Designing a Nanobody Against a Bacterial ACT Domain-Containing Protein

The starting design is a nanobody modelled against the strands and neighbouring loops of a bacterial ACT domain-containing protein. Every structure here is predicted, and every verdict on binding is computed from those models rather than measured.

Target: MIIKQISVFVENKAGRLADITAVLGRAGIDIRFLSIADTSDFGILRMLVNRPEEAVQVLKEAGLTAKITDVIGVRMSDVPGTFAGVAKIMADVNISIDYMYAFISRKTNEAFLIMRIEEIETGMEALKAHGVALLPSEELYDL

Starting design: DVQLQASGGGSVQAGGSLRLSCVASQNTKKSKAMGWYRQVPGSQRERVALILGNLVHNAGSVEGRFTISRDNAKNSIYLQMNNLKPEDSAVYYCRAGDDDPYWGQGTQVTVSS

The two are predicted to dock like this:
Amino acid sequence: MIIKQISVFVENKAGRLADITAVLGRAGIDIRFLSIADTSDFGILRMLVNRPEEAVQVLKEAGLTAKITDVIGVRMSDVPGTFAGVAKIMADVNISIDYMYAFISRKTNEAFLIMRIEEIETGMEALKAHGVALLPSEELYDL
Amino acid sequence: DVQLQASGGGSVQAGGSLRLSCVASQNTKKSKAMGWYRQVPGSQRERVALILGNLVHNAGSVEGRFTISRDNAKNSIYLQMNNLKPEDSAVYYCRAGDDDPYWGQGTQVTVSS
């Protein structure tokens, strides 16, 4: 149930993102989604890939600072308020959401919410107890 | 505004160790980056170490010798500096935040040969 996100330190230098994606491409690793959180002098690239452990290894072999970060995936329903409902549940168990992002599967046209919280097991149990549909890590790789 | 107070600098012989501390006046959230930078007169500040959640990045020149750590309960980061060299002599600044970072006043580190 826990999704393995790749976090990569990115220096603010032209061509760095292209270098990272080229490394993964040469290893045959498919990038499902990516997002970059920039600052004034560096960035953090966050990726969902089909082979996360291999991806971290090839990035490290290429001299990049990379780690796996555990995240939670949630299916977004057609009913408005799914995000507000998730946020309410996390607040009720006193868990801060560090960040979140959404993506749409090209294959199924379904939308998913990915979020980082520190109390992952507690957060997952709270979401399940409220009937929130979680995205299993295995399903992510088929999307 | 967040105030950052750096301390722990001083003079040490080459090969020695120092531990820098930086205390923030407010909670700087685990999801925000904090780090150590250093500056020699006449040069630009350079990034020494950065911490963001479980992601730690060290400059190549300090890899294996310096360790950044973070204590969120104390709103603090630390820099353990081992096997210090004369070229590590600089004013060390702590930094907090992302796009609009806050800077500490700096603490002087002097390594004599």

Numbering runs sequentially along each chain. The binder's CDR2 loop lays Leu50, Leu52 and Leu55 across a hydrophobic patch formed by target Phe9, Phe42 and Ile44. Binder Tyr37, Arg47 and Arg95 make polar contacts with target Asp41. Each design mutates the template, meaning the best design so far.

What does Asn54Gly+Asp98Arg do? Prediction: binding is about unchanged, and the template stays. Binder Gly54 gives up hydrogen bonds to target Ile68 and Thr69. Binder Arg98 gains one to the backbone of target Ala37 but approaches the like charge of target Arg46, so gains and losses may cancel.

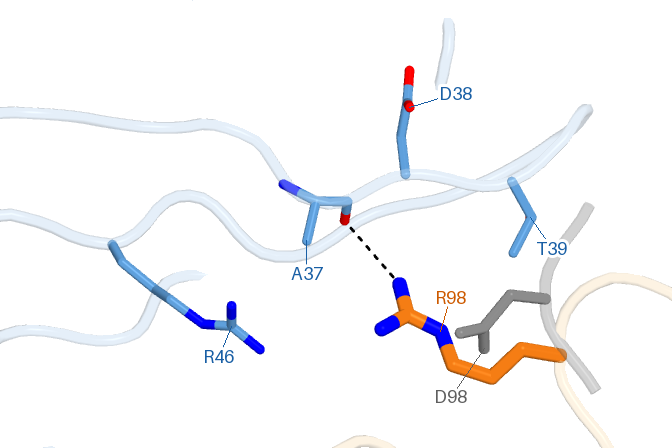
Asp98Arg near target Ala37, Thr39 and Arg46, with the old side chain gray, the new orange and target residues blue. Each close-up shows one of several predicted models, with close polar atoms joined by dashes; a bond that most other predictions lack is treated as absent in the text.

How does Asp98His+Asp99Leu fare? Prediction: this CDR3 pair is predicted to weaken binding. Both new side chains rest against target Thr39, but binder Arg95 loses its salt bridge to target Asp41, perhaps outweighing the leucine's added packing.

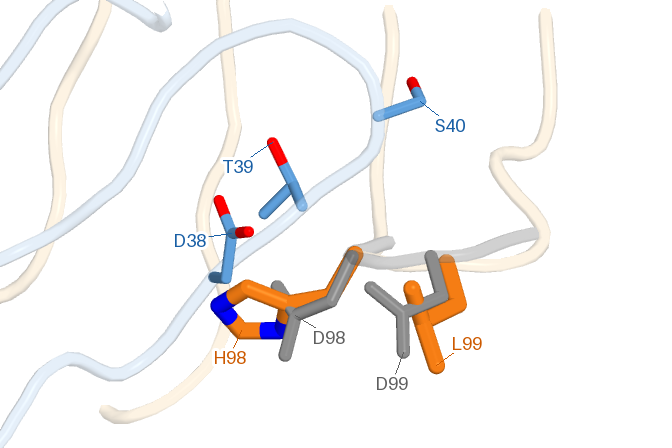
Asp98His+Asp99Leu beside target Asp38, Thr39 and Ser40.

What about Asn54Glu+Leu55Thr+Arg95Ser? Prediction: the mutations are predicted to destabilize the complex greatly. No reliable binding arrangement emerges. Replacing binder Leu55, which covers target Phe9 and Ile44, with a small polar residue is one plausible cause.

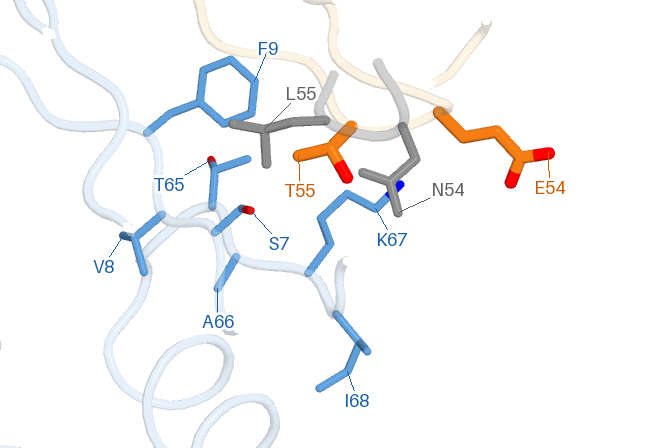
Asn54Glu+Leu55Thr with target Phe9, Thr65, Lys67 and Ile68.

Where does Asn54Gln+His57Trp+Asp98His lead? Prediction: it is predicted to impair binding severely. In the template, binder His57 touches target Phe9 and hydrogen-bonds to target Thr65. Tryptophan may be too bulky there, but this model is too uncertain to assign blame.

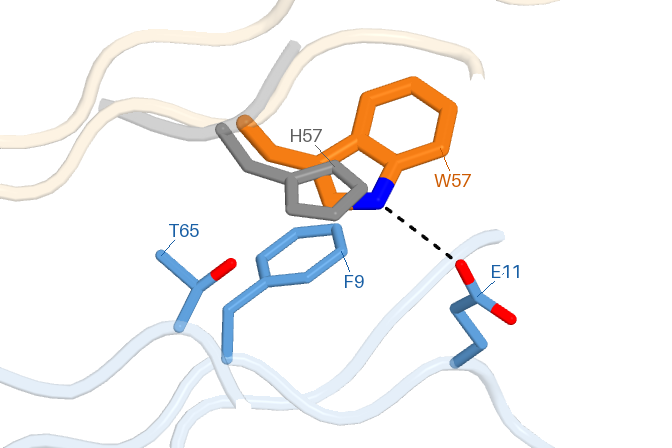
His57Trp near target Phe9, Glu11 and Thr65.

What follows from Leu55Glu+Arg95Tyr? Prediction: together they are predicted to diminish binding sharply. The binder cannot be placed with confidence. A charge facing target Phe9 and Ile44 is probably costly, and tyrosine cannot reproduce the arginine's salt bridge to target Asp41.

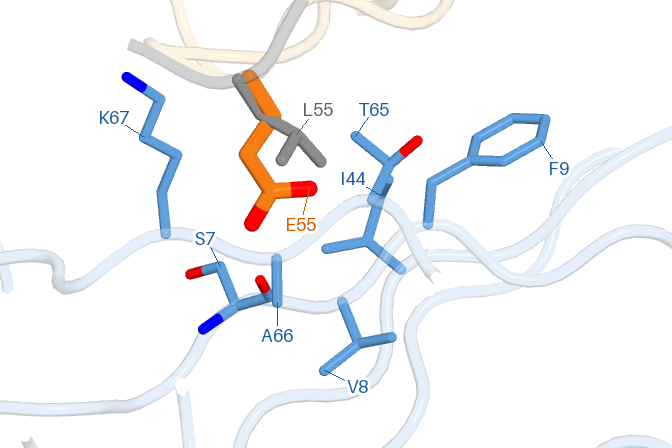
Leu55Glu laid onto the template's pose, near target Phe9, Ile44 and Lys67.

How does Lys30Ser+Leu52Ser+Leu55Phe compare? Prediction: this design is predicted to weaken binding. Binder Phe55 still covers the patch, but the serines give up a salt bridge to target Glu118 and most of position 52's contact with target Ile44. Binder Asn54 also changes hydrogen-bond partners, so several causes are possible.

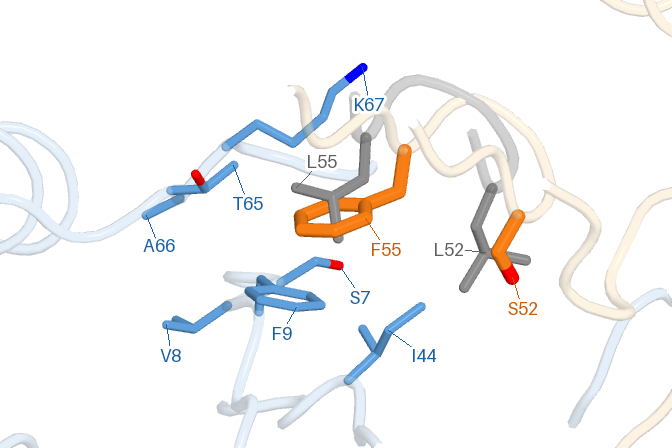
Leu52Ser+Leu55Phe with target Ser7, Val8, Phe9 and Ile44.

What happens with Leu50Glu+Asn54Arg+Asp98Thr? Prediction: the trio is predicted to destabilize the complex severely. Its contacts cannot be trusted, but binder Leu50 normally lies against target Phe9 and Phe42, where a carboxylate would likely shed water without finding a partner.

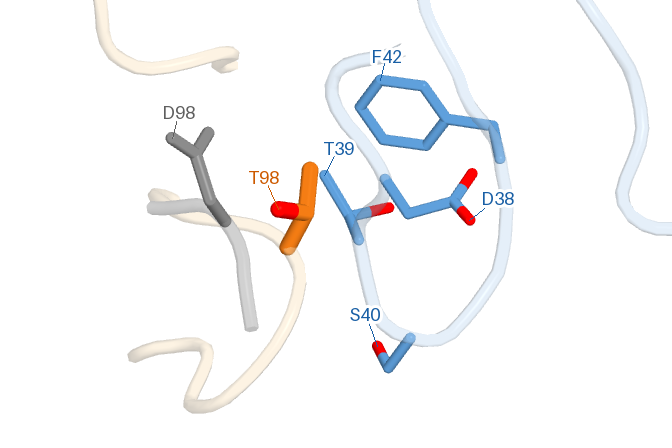
Asp98Thr laid onto the template's pose, near target Thr39, Ser40 and Phe42.

And Asn54Asp+Arg95Asn? Prediction: these mutations are predicted to impair binding. They alter residues that bond to target Ile68, Thr69 and Asp41, but without a dependable model the cause remains open.

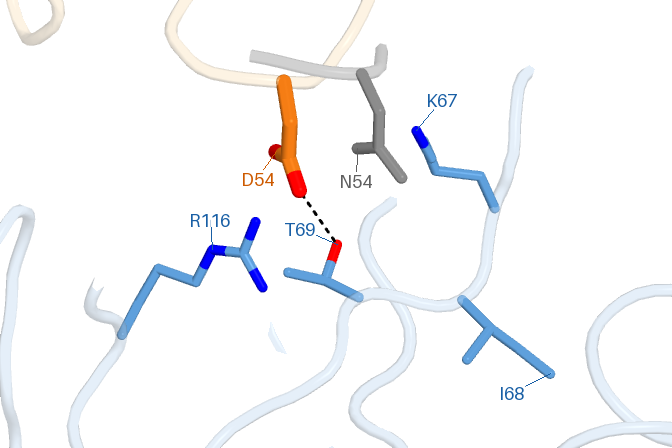
Asn54Asp beside target Lys67, Ile68, Thr69 and Arg116.

What comes of Gly53Asp+Val56Ile+Asn58Tyr? Prediction: the combination is predicted to strengthen binding and becomes the template. Where glycine has no steady partner, binder Asp53 forms a salt bridge with target Arg46. Binder Leu52 also spreads onto target Phe9 and Phe42, although the bridge to target Glu118 is lost. Binder Ile56 only grazes the target and Tyr58 makes no lasting contact, so the new charge pair is the likeliest contributor, though it is not tested alone.

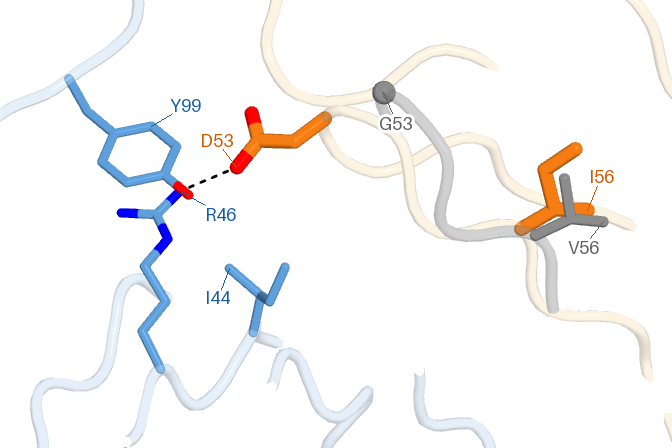
Gly53Asp+Val56Ile with target Ile44, Arg46 and Tyr99.

How does this template respond to Leu50Val+Arg95Glu? Prediction: binding stays about level, and neither mutation is kept. Binder Val50 maintains hydrophobic contact with target Phe42, while position 95 loses its own. Binder Tyr37 and Arg47 pick up target Asp41, possibly compensating.

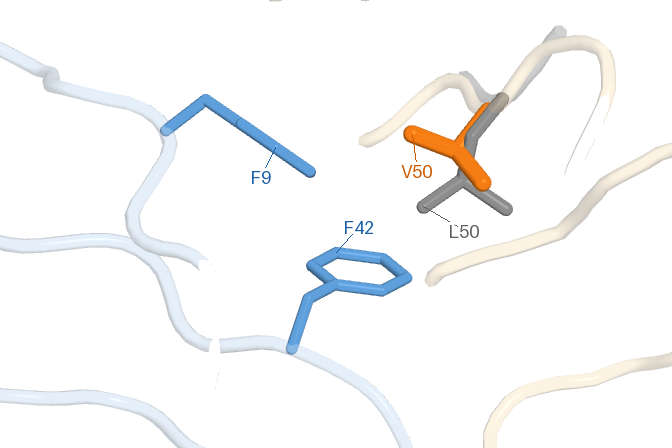
Leu50Val beside target Phe9 and Phe42.

What should we expect from Asn54Gly+His57Ala? Prediction: binding hardly shifts, so the template stands. Hydrogen bonds to target Lys67 and Thr65 disappear, while binder Ala57 still touches target Phe9. Those bonds appear dispensable.

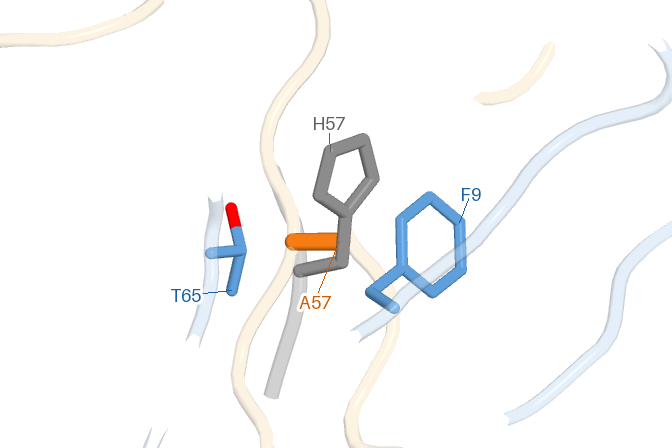
His57Ala beside target Phe9 and Thr65.

And from Asn54Gly+His57Pro? Prediction: this pair is predicted to boost binding, and both mutations carry forward. Binder Pro57 nestles against target Phe9 and Thr65, trading histidine's hydrogen bond for packing. Only position 57 differs from the previous design, so proline accounts for the advantage over it, perhaps because its ring fills the space and stiffens the backbone.

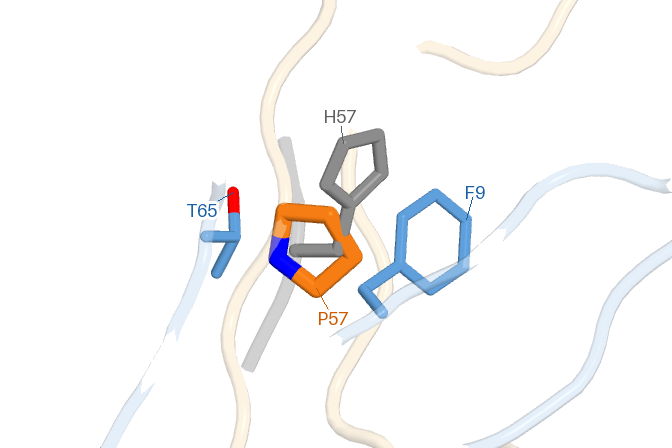
His57Pro beside target Phe9 and Thr65.

What does Ala33Asp+Gly54Gln bring? Prediction: it is predicted to diminish binding. Binder Asp33 loses alanine's contact with target Phe42, and binder Gln54 merely brushes the surface. Binder Asp53 switches from target Arg46 to Arg116 and nears the target's own Asp98, which may repel it.

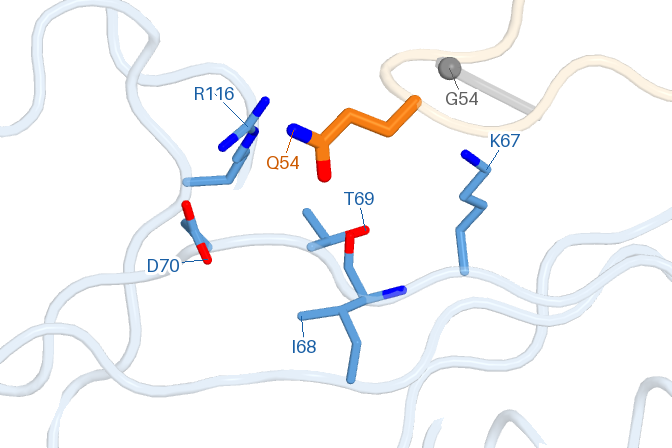
Gly54Gln near target Lys67, Thr69, Asp70 and Arg116.

How about Asp53Thr+Leu55Val+Asp98Gly? Prediction: the set is predicted to weaken binding greatly. No trustworthy pose results. Threonine lacks the charge that pairs with target Arg46, and valine may be too short to fill leucine's place by target Phe9 and Ile44.

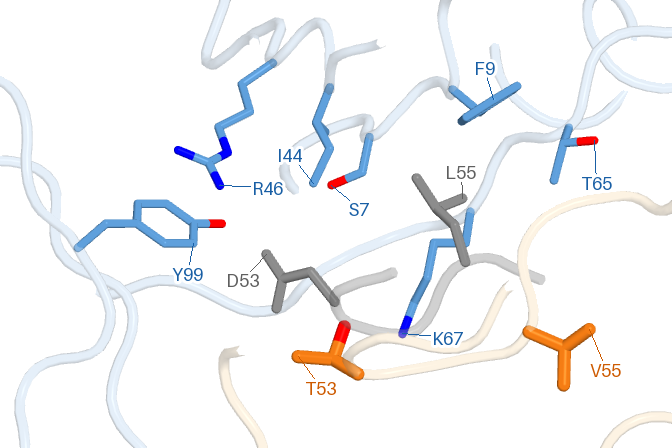
Asp53Thr+Leu55Val laid onto the template's pose, near target Phe9, Ile44 and Arg46.

What is the effect of Leu52Met+Leu55Gly? Prediction: the design is predicted to destabilize the complex drastically. Binder Met52 keeps leucine's partners, whereas Gly55 abandons nearly all packing across target Ser7 to Phe9, Ile44 and Thr65 to Lys67. The missing side chain is the probable cause, and new hydrogen bonds elsewhere do not appear to compensate.

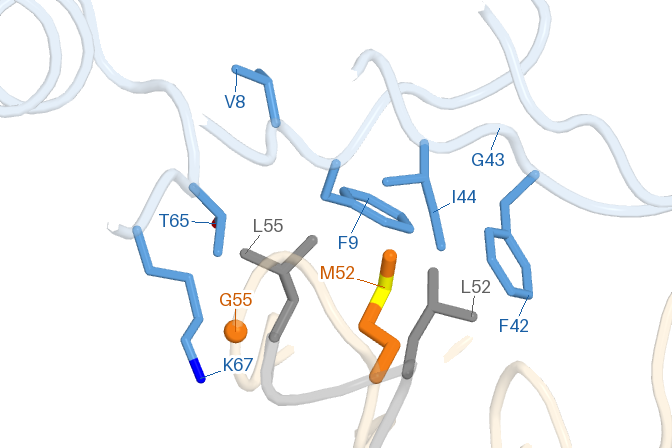
Leu52Met+Leu55Gly with target Phe9, Phe42, Ile44 and Lys67.

Where does Thr28Leu+Leu52Val take us? Prediction: it is predicted to improve binding and becomes the template. Binder Val52 retains contact with target Phe9, Phe42 and Ile44, and binder position 28 has no steady partner before or after. Binder Lys30 regains its salt bridge to target Glu118, which may help, but the mutated residues' own contacts do not explain the gain.

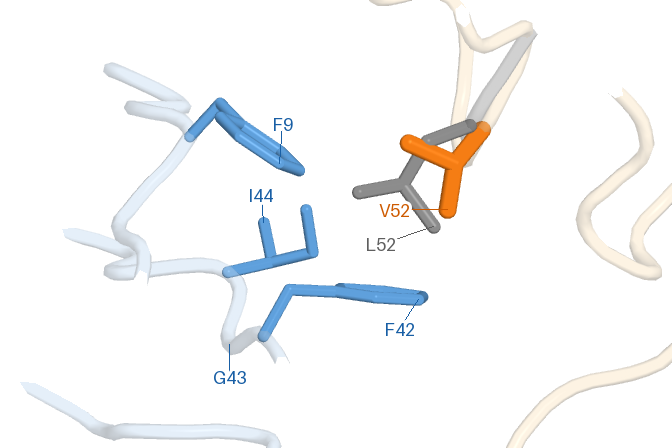
Leu52Val beside target Phe9, Phe42, Gly43 and Ile44.

That design is the best overall. It carries Thr28Leu+Leu52Val+Gly53Asp+Asn54Gly+Val56Ile+His57Pro+Asn58Tyr, a combination predicted to strengthen binding greatly over the start.

Final design: DVQLQASGGGSVQAGGSLRLSCVASQNLKKSKAMGWYRQVPGSQRERVALIVDGLIPYAGSVEGRFTISRDNAKNSIYLQMNNLKPEDSAVYYCRAGDDDPYWGQGTQVTVSS

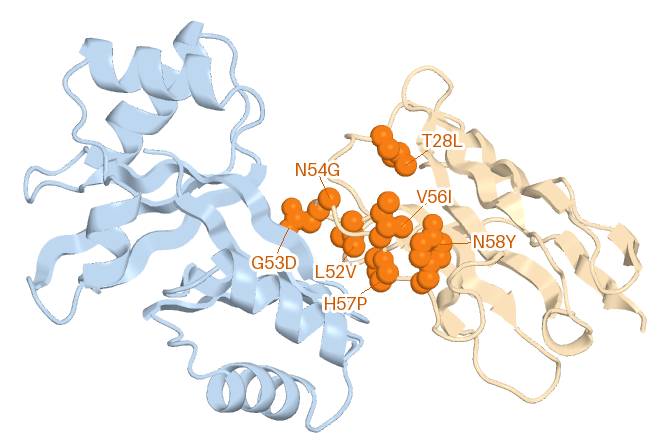
The final complex, with the target pale blue, the binder pale orange and side chains that differ from the start as orange spheres.

So what does this target want? The predictions favor hydrophobic cover for target Phe9, Phe42 and Ile44. On the binder, that means leucine at 55, aliphatic side chains such as leucine or valine at 50 and 52, alanine at 33 and proline at 57. Around this core they favor complementary charges: binder Asp53 with target Arg46, binder Lys30 with target Glu118, and binder Arg95 with target Asp41, although that arginine is replaceable in one design. Binder position 54 can do without a side chain.

The predictions argue against acidic residues at binder positions 33, 50 and 55, and above all against giving up Leu55. Every design that replaces it is predicted to bind less well, though each carries other mutations too.